# Substitutions in a nanobody against a MerR-like DNA binding domain

The target is a MerR-like helix-turn-helix DNA binding domain protein, and the binder is a 120-residue nanobody. All structures and binding effects here are computed, and none has been tested experimentally.

Target sequence: MEKLMTIQEVADYLRLSIPTLNKWRSAGGGPIFIKLGGSVRYRESDVVDFVNGVSSYVRETNDDAVKA

Starting nanobody: EVQLVESGGGLVQAGGSLRLSCAASGFTISRTIGYWYRQAPGKEREWVAAIFANGLTVYADSVKGRFTISRDNSKNTVYLQMNSLKPEDTAVYYCNVLKSKSIGRVSDYWGQGTQVTVSS

A model of the two together, with the target as the first chain:
Amino acid sequence: MEKLMTIQEVADYLRLSIPTLNKWRSAGGGPIFIKLGGSVRYRESDVVDFVNGVSSYVRETNDDAVKA
Amino acid sequence: EVQLVESGGGLVQAGGSLRLSCAASGFTISRTIGYWYRQAPGKEREWVAAIFANGLTVYADSVKGRFTISRDNSKNTVYLQMNSLKPEDTAVYYCNVLKSKSIGRVSDYWGQGTQVTVSS
């Protein structure tokens, strides 16, 4: 299993605050994350992919159910 | 070979505007994080703003609503539009770009800085 980062480790790596990462988890657009029970974790590869613009978390809503 | 060159600094009256540019050469900025930092005389360098590869932006509270970071990939350049400037914004402004291949393998590039002086 790939190493998982805590939200604090991701915040330090990206030079962001934890509230910013929390906002992105709610609004979308940040790194892809995993929920394990009540905890949020990030795969190292997903964080690096986010830095490189390869992938990011997309929050699905009724408007986001795009068929195009 | 890798270079970041800031420009656009200068002297401006309070309430005025400046646009800083950070032109990159030797690498492509489209898959990087762009940062602006500043350092006032006698103070430590502080973070101002960031722009991520997917276009997300984040700002320090002290500049939010007045400054806008942007990127033009076709010109390989990161910008900082500074409006409603205050004397407190006087500092040397540094462009910084982070390129990462893995968590342990980052390239961290810095420019030489451009002076911004805001007179009251």

Numbering runs sequentially along each chain, without an antibody numbering scheme. The nanobody starts with all three binding loops engaged. CDR1 lies against target Val51 and Asn52, while CDR2 covers a largely hydrophobic patch around target Leu14, Trp24 and Phe50. CDR3 reaches target Tyr13 and Arg15 and the helix bearing Glu44 and Val48.

Every substitution is in the nanobody. Each design is built on, and compared with, the best so far, called the working design.

## Design 1: N54D

Problem: Asn54 in CDR2 hydrogen-bonds to the backbone of target Gly29. Is predicted binding gained or reduced with N54D?

Solution: Sharply reduced, and no reliable pose emerges. The asparagine amide probably donates to a backbone carbonyl, which a charged aspartate cannot do.

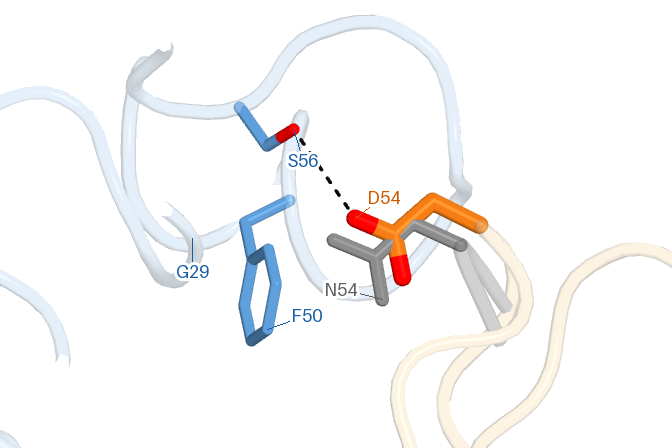
N54D near target Gly29, Phe50 and Ser56, with the old side chain gray, the new one orange and target residues blue. Only one of the repeated predictions is pictured each time, with dashes for its possible hydrogen bonds; the text counts only contacts that most of the models share.

## Design 2: S100P

Problem: Ser100 in CDR3 hydrogen-bonds to target Tyr13 and, through its backbone, to target Asn52. If the S100P variant were built, would it outbind the working design?

Solution: Probably not; it is predicted to fall far short, with no dependable placement. Proline lacks a backbone NH and restricts loop shape, either of which could disrupt the link to Asn52.

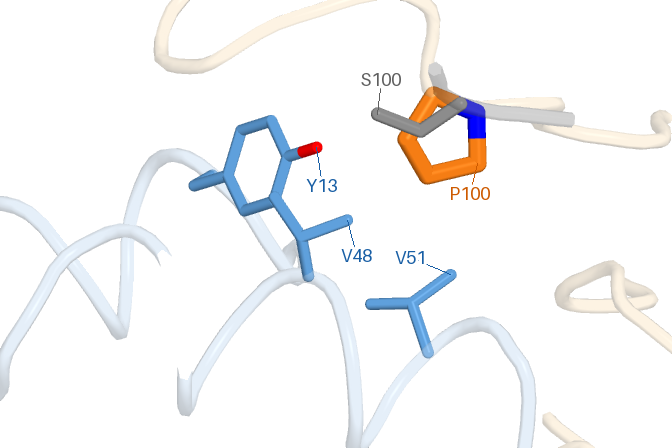
S100P near target Tyr13, Val48 and Val51.

## Design 3: R31D

Problem: Arg31 in CDR1 rests against target Asn52 and hydrogen-bonds to its backbone. Is the R31D variant expected to bind worse than the working design?

Solution: No, better, and R31D is carried forward. Asp31 still touches Asn52 but loses the hydrogen bond, so the contacts do not explain the gain.

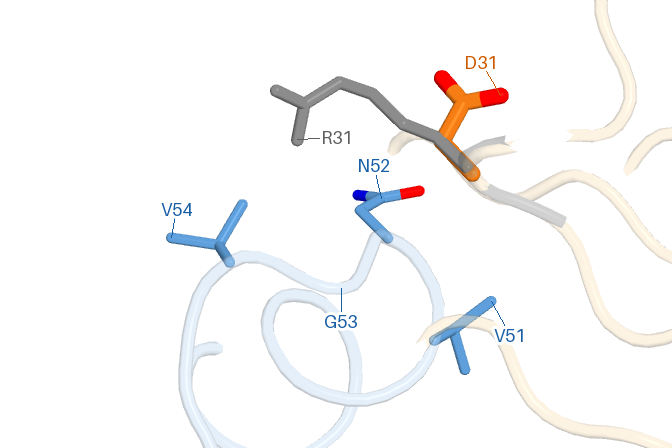
R31D beside target Val51, Asn52, Gly53 and Val54.

## Design 4: T32S

Problem: Thr32 in CDR1 only grazes target Val51. Does T32S raise or lower predicted binding?

Solution: Neither; it is about the same, and Thr32 stays. Serine makes equally faint contact, suggesting that threonine's methyl group contributes little.

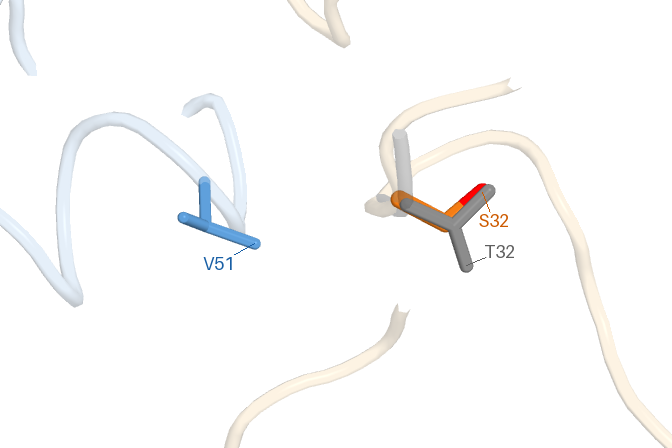
T32S beside target Val51.

## Design 5: L56Q

Problem: Leu56 in CDR2 lies against target Trp24 and Gly29. Would an L56Q variant bind more tightly than the working design?

Solution: Probably not; they are predicted to be about even, so Leu56 stays. Glutamine keeps the packing and hydrogen-bonds to the backbone of target Gly30, but nanobody Asn54 loses its bond to Gly29. The gain and loss may cancel.

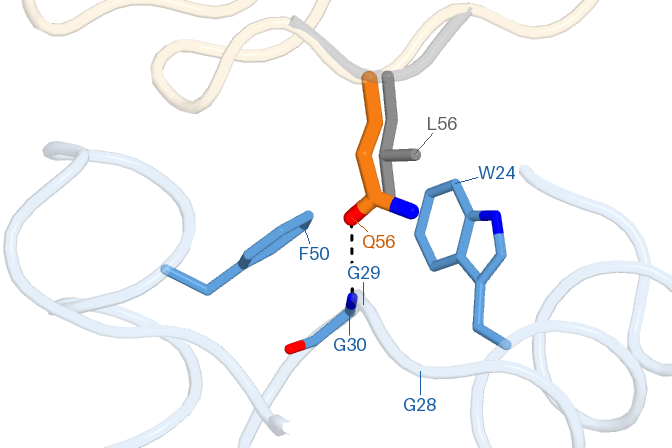
L56Q near target Trp24, Gly28, Gly29, Gly30 and Phe50.

## Design 6: I33Y

Problem: Ile33 in CDR1 packs against target Val51. Is the I33Y variant a weaker predicted binder than the working design?

Solution: Yes, far weaker, with no convincing bound arrangement. Tyrosine is probably too bulky for a space that accommodates isoleucine.

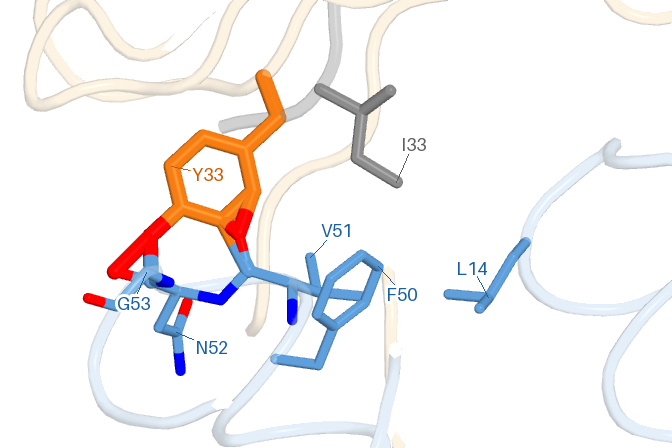
I33Y near target Leu14, Phe50, Val51, Asn52 and Gly53.

## Design 7: F52Y

Problem: Phe52 in CDR2 nestles among target Leu14, Leu16, Trp24 and Phe50. Is computed binding gained or reduced with F52Y?

Solution: Reduced. Tyrosine keeps those contacts and adds a hydrogen bond to the Leu14 backbone. Stripping water from a hydroxyl in this greasy patch may cost more than the bond returns.

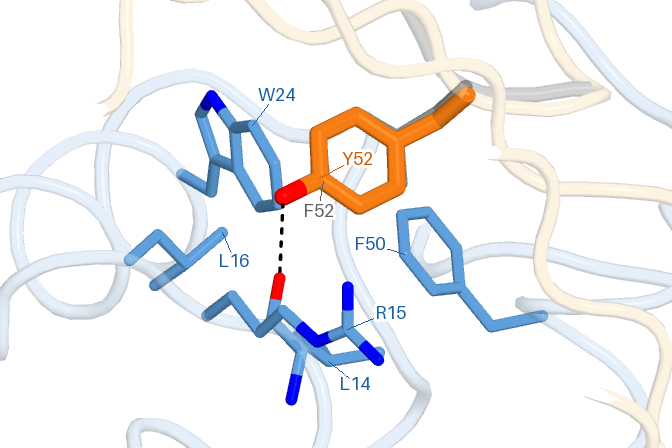
F52Y among target Leu14, Arg15, Leu16, Trp24 and Phe50.

## Design 8: Y35D, F52L and V58K

Problem: Tyr35 in CDR1 hydrogen-bonds to the backbone of target Leu14 and leans on target Arg15. In CDR2, Phe52 fills the hydrophobic patch and Val58 touches target Leu16, Thr20 and Trp24. Would Y35D, F52L and V58K together beat the working design?

Solution: Probably not; predicted binding falls far short, and the pose is uncertain. Removing two aromatic rings and placing charges near nonpolar surface could explain this, but no single substitution can be blamed.

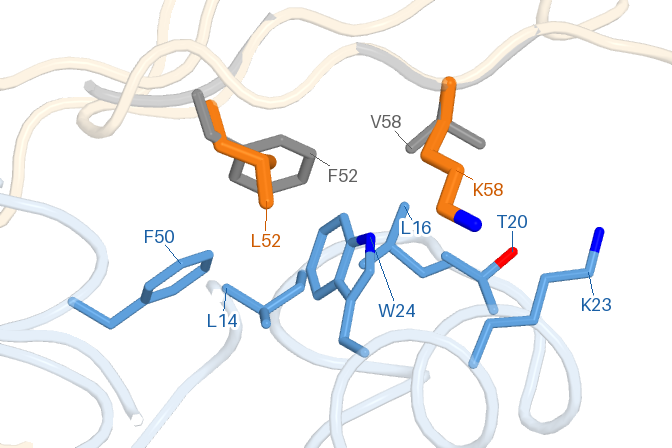
F52L and V58K laid onto the earlier design's pose, near target Leu14, Leu16, Thr20, Lys23, Trp24 and Phe50.

## Design 9: V106T

Problem: Val106 in CDR3 sits against target Tyr13. Is the V106T variant expected to bind worse than the working design?

Solution: No, better, and V106T joins R31D. Threonine keeps the packing and adds a hydrogen bond to Tyr13, while nanobody Ile103 gains contact with target Val47. It likely helps by supplying a polar group while preserving valine's branched shape.

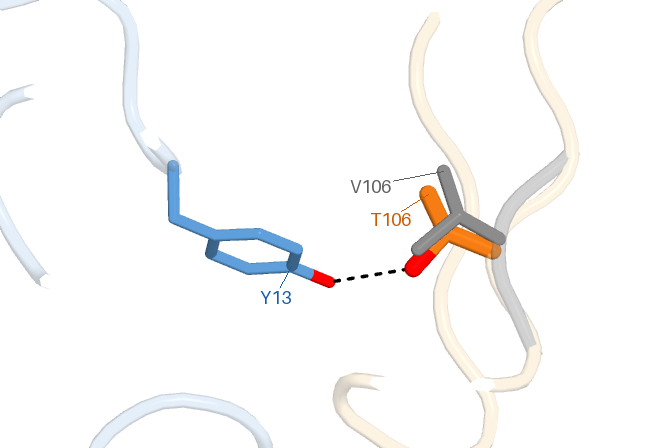
V106T beside target Tyr13.

## Design 10: L56Q with Thr106 present

Problem: Leu56 still contacts target Trp24 and Gly29. With Thr106 in place, does L56Q raise or lower predicted binding?

Solution: It lowers it. Glutamine keeps the packing but this time forms no hydrogen bond to target Gly30. Without that compensation, a polar amide may suit the tryptophan surface less well than leucine does.

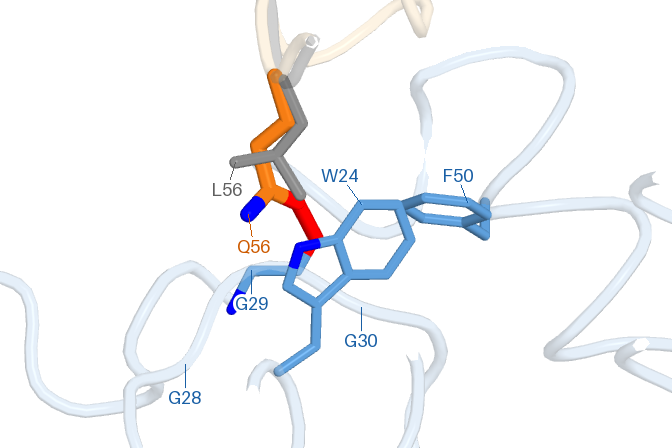
L56Q near target Trp24, Gly28, Gly29, Gly30 and Phe50.

## Design 11: D31Y

Problem: Asp31 rests against target Asn52. If built, would the D31Y variant outbind the working design?

Solution: Probably not; it is predicted to fall short. Tyrosine also touches Asn52, but nanobody Phe52 loses contact with target Leu14. The larger side chain may shift how the nanobody sits.

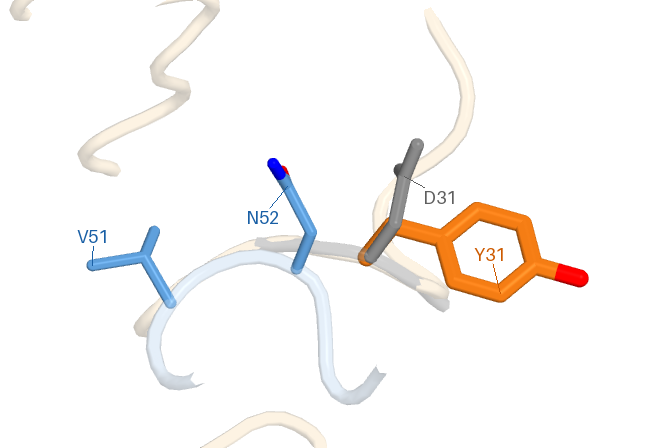
D31Y beside target Val51 and Asn52.

## Design 12: L98E

Problem: Leu98 in CDR3 just brushes target Tyr13, Arg15 and Val51. Is the L98E variant a weaker predicted binder than the working design?

Solution: Yes, far weaker, and no trustworthy pose results. Despite the nearby arginine, glutamate probably puts a charge in a sheltered, largely nonpolar space. Light contact does not guarantee a tolerant position.

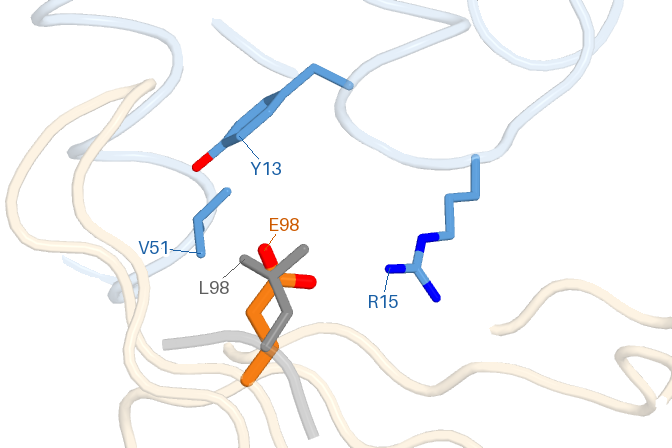
L98E near target Tyr13, Arg15 and Val51.

## Design 13: I33V, F52Y and I103R

Problem: Ile33 touches target Val51, and Phe52 occupies the hydrophobic patch. Ile103 in CDR3 contacts target Met5, Tyr13, Glu44, Val47 and Val48. Is predicted binding gained or reduced with I33V, F52Y and I103R?

Solution: Greatly reduced. Val33 keeps its contact, and Tyr52 again bonds to the target Leu14 backbone. Arg103 gains a backbone hydrogen bond to Glu44, but loses Val47 and Val48 and approaches the like charge of target Lys3. Nanobody Val58 also loses target Leu16. F52Y was unfavorable alone, and the arginine plausibly adds to the damage, though its share is not isolated.

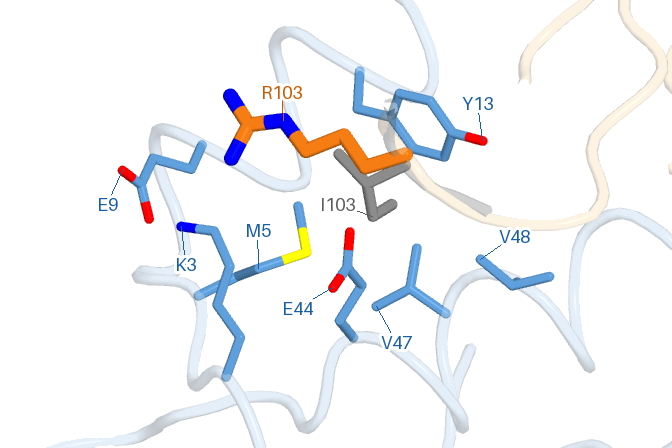
I103R near target Lys3, Met5, Glu9, Tyr13, Glu44, Val47 and Val48.

## Design 14: T106H

Problem: Thr106 both packs against and hydrogen-bonds to target Tyr13. Would a T106H variant bind more tightly than the working design?

Solution: Probably not; it is expected to be weaker. Histidine keeps the packing but loses the bond. Nanobody Phe52 and Val58 also lose target Leu14 and Leu16, respectively, suggesting that the larger ring disturbs the overall fit.

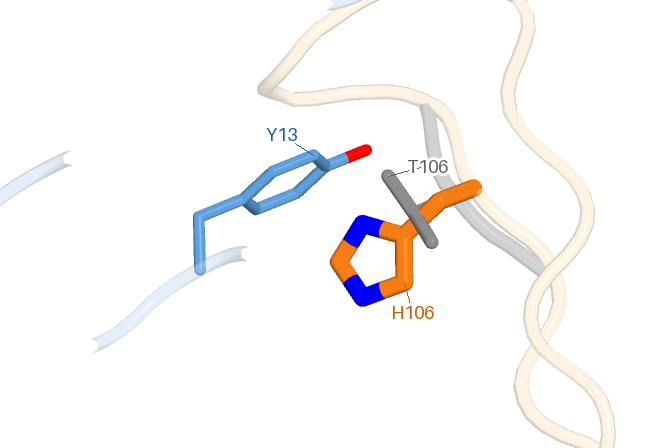
T106H beside target Tyr13.

## Design 15: L56D

Problem: Leu56 lies across target Trp24 and Gly29. Is the L56D variant predicted to bind worse than the working design?

Solution: Yes, much worse. Aspartate loses Trp24 and scarcely reaches Gly29, and nanobody Asn54 loses its bond to Gly29. Short and charged, aspartate seems unable to cover the ring as leucine and glutamine do.

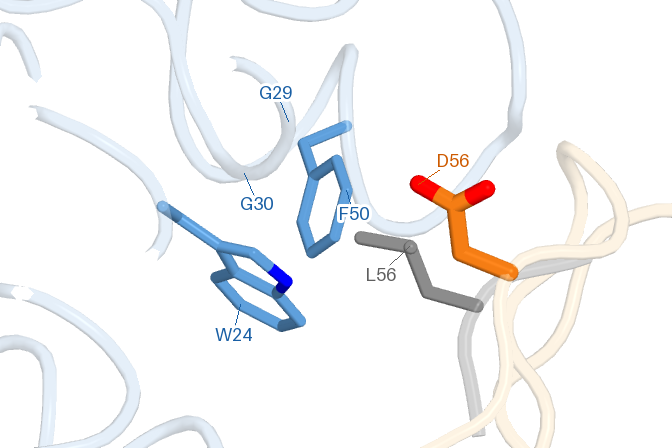
L56D near target Trp24, Gly29, Gly30 and Phe50.

## Design 16: N96D

Problem: Asn96, at the base of CDR3, hydrogen-bonds to target Arg15. Does N96D raise or lower computed binding?

Solution: It lowers it sharply, even though Asp96 forms a salt bridge with Arg15. Nanobody Thr106 also stops packing against target Tyr13. Nanobody Asp108 already pairs with Arg15, so a second carboxylate may crowd in negative charge and be costly to bury.

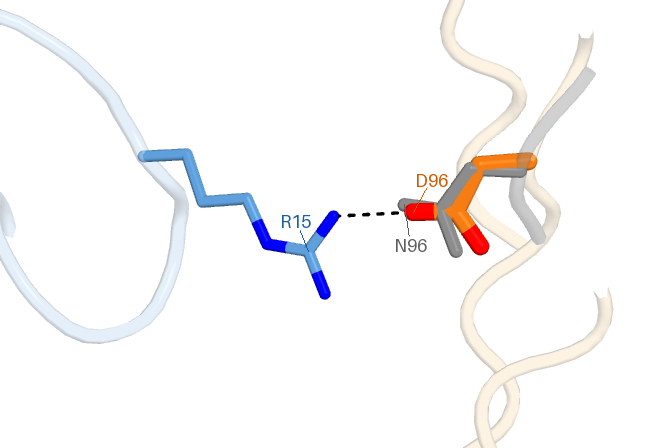
N96D beside target Arg15.

## Design 17: T32S, L98F and S100A

Problem: Thr32 grazes target Val51, and Leu98 brushes target Tyr13, Arg15 and Val51. Ser100 hydrogen-bonds to Tyr13 and, by its backbone, to target Asn52. Would T32S, L98F and S100A together beat the working design?

Solution: Most likely, yes; predicted binding improves, and all three are kept. Ser32 remains peripheral, while Phe98 packs against Tyr13 and Val51. Ala100 gives up the Tyr13 bond but keeps the backbone bond to Asn52. Nanobody Ile103 gains a backbone bond to Tyr13 as Thr106 loses its own bond to that residue. Fuller packing by phenylalanine is a plausible contributor, but the gain belongs to the combination.

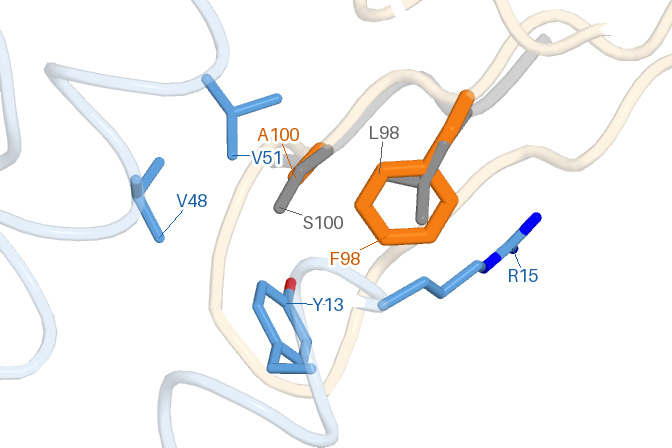
S100A and L98F near target Tyr13, Arg15, Val48 and Val51.

## The resulting nanobody

The best design overall carries R31D, T32S, L98F, S100A and V106T. It is predicted to bind far better than the start, with a confidently modeled interface.

Final sequence: EVQLVESGGGLVQAGGSLRLSCAASGFTISDSIGYWYRQAPGKEREWVAAIFANGLTVYADSVKGRFTISRDNSKNTVYLQMNSLKPEDTAVYYCNVFKAKSIGRTSDYWGQGTQVTVSS

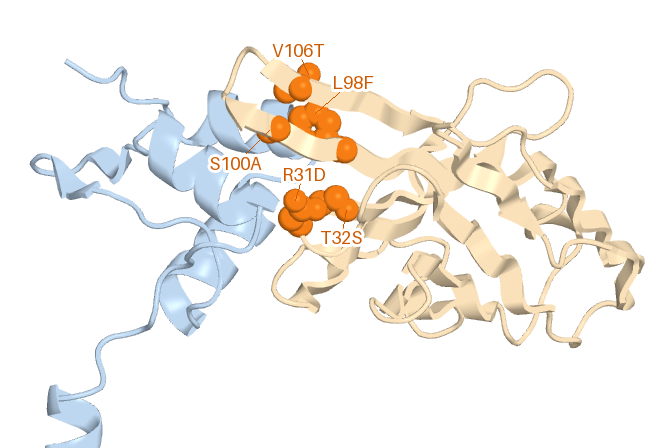
The whole final complex, with the target pale blue, the nanobody pale orange and side chains that differ from the start as orange spheres.

## What this target wants from a binder

The predictions favor nonpolar cover for the target's hydrophobic surfaces. Nanobody Phe52, Leu56 and Val58 cover the patch around target Trp24. Ile33 meets target Val51, Phe98 spans target Tyr13 and Val51, and Ile103 reaches target Met5, Tyr13, Val47 and Val48.

They also favor specific polar partners. Target Arg15 pairs with the charge of nanobody Asp108 and with neutral Asn96 and framework Tyr37, while Tyr35 leans on it and bonds to the target Leu14 backbone. Asn54 supplies an amide for target Gly29, and the backbone at position 100 bonds to target Asn52, with no serine hydroxyl required. Compact side chains fare best at 31 and 106, with aspartate and threonine preferred among those tried.

The predictions argue against acidic residues at 54, 56, 96 and 98, large rings at 31, 33 and 106, a hydroxyl on the ring at 52, and proline at 100. Lysine at 58 and arginine at 103 are suspect, although they appear only in combinations. An added hydrogen bond or salt bridge seems to help only when the surrounding fit and chemistry suit it.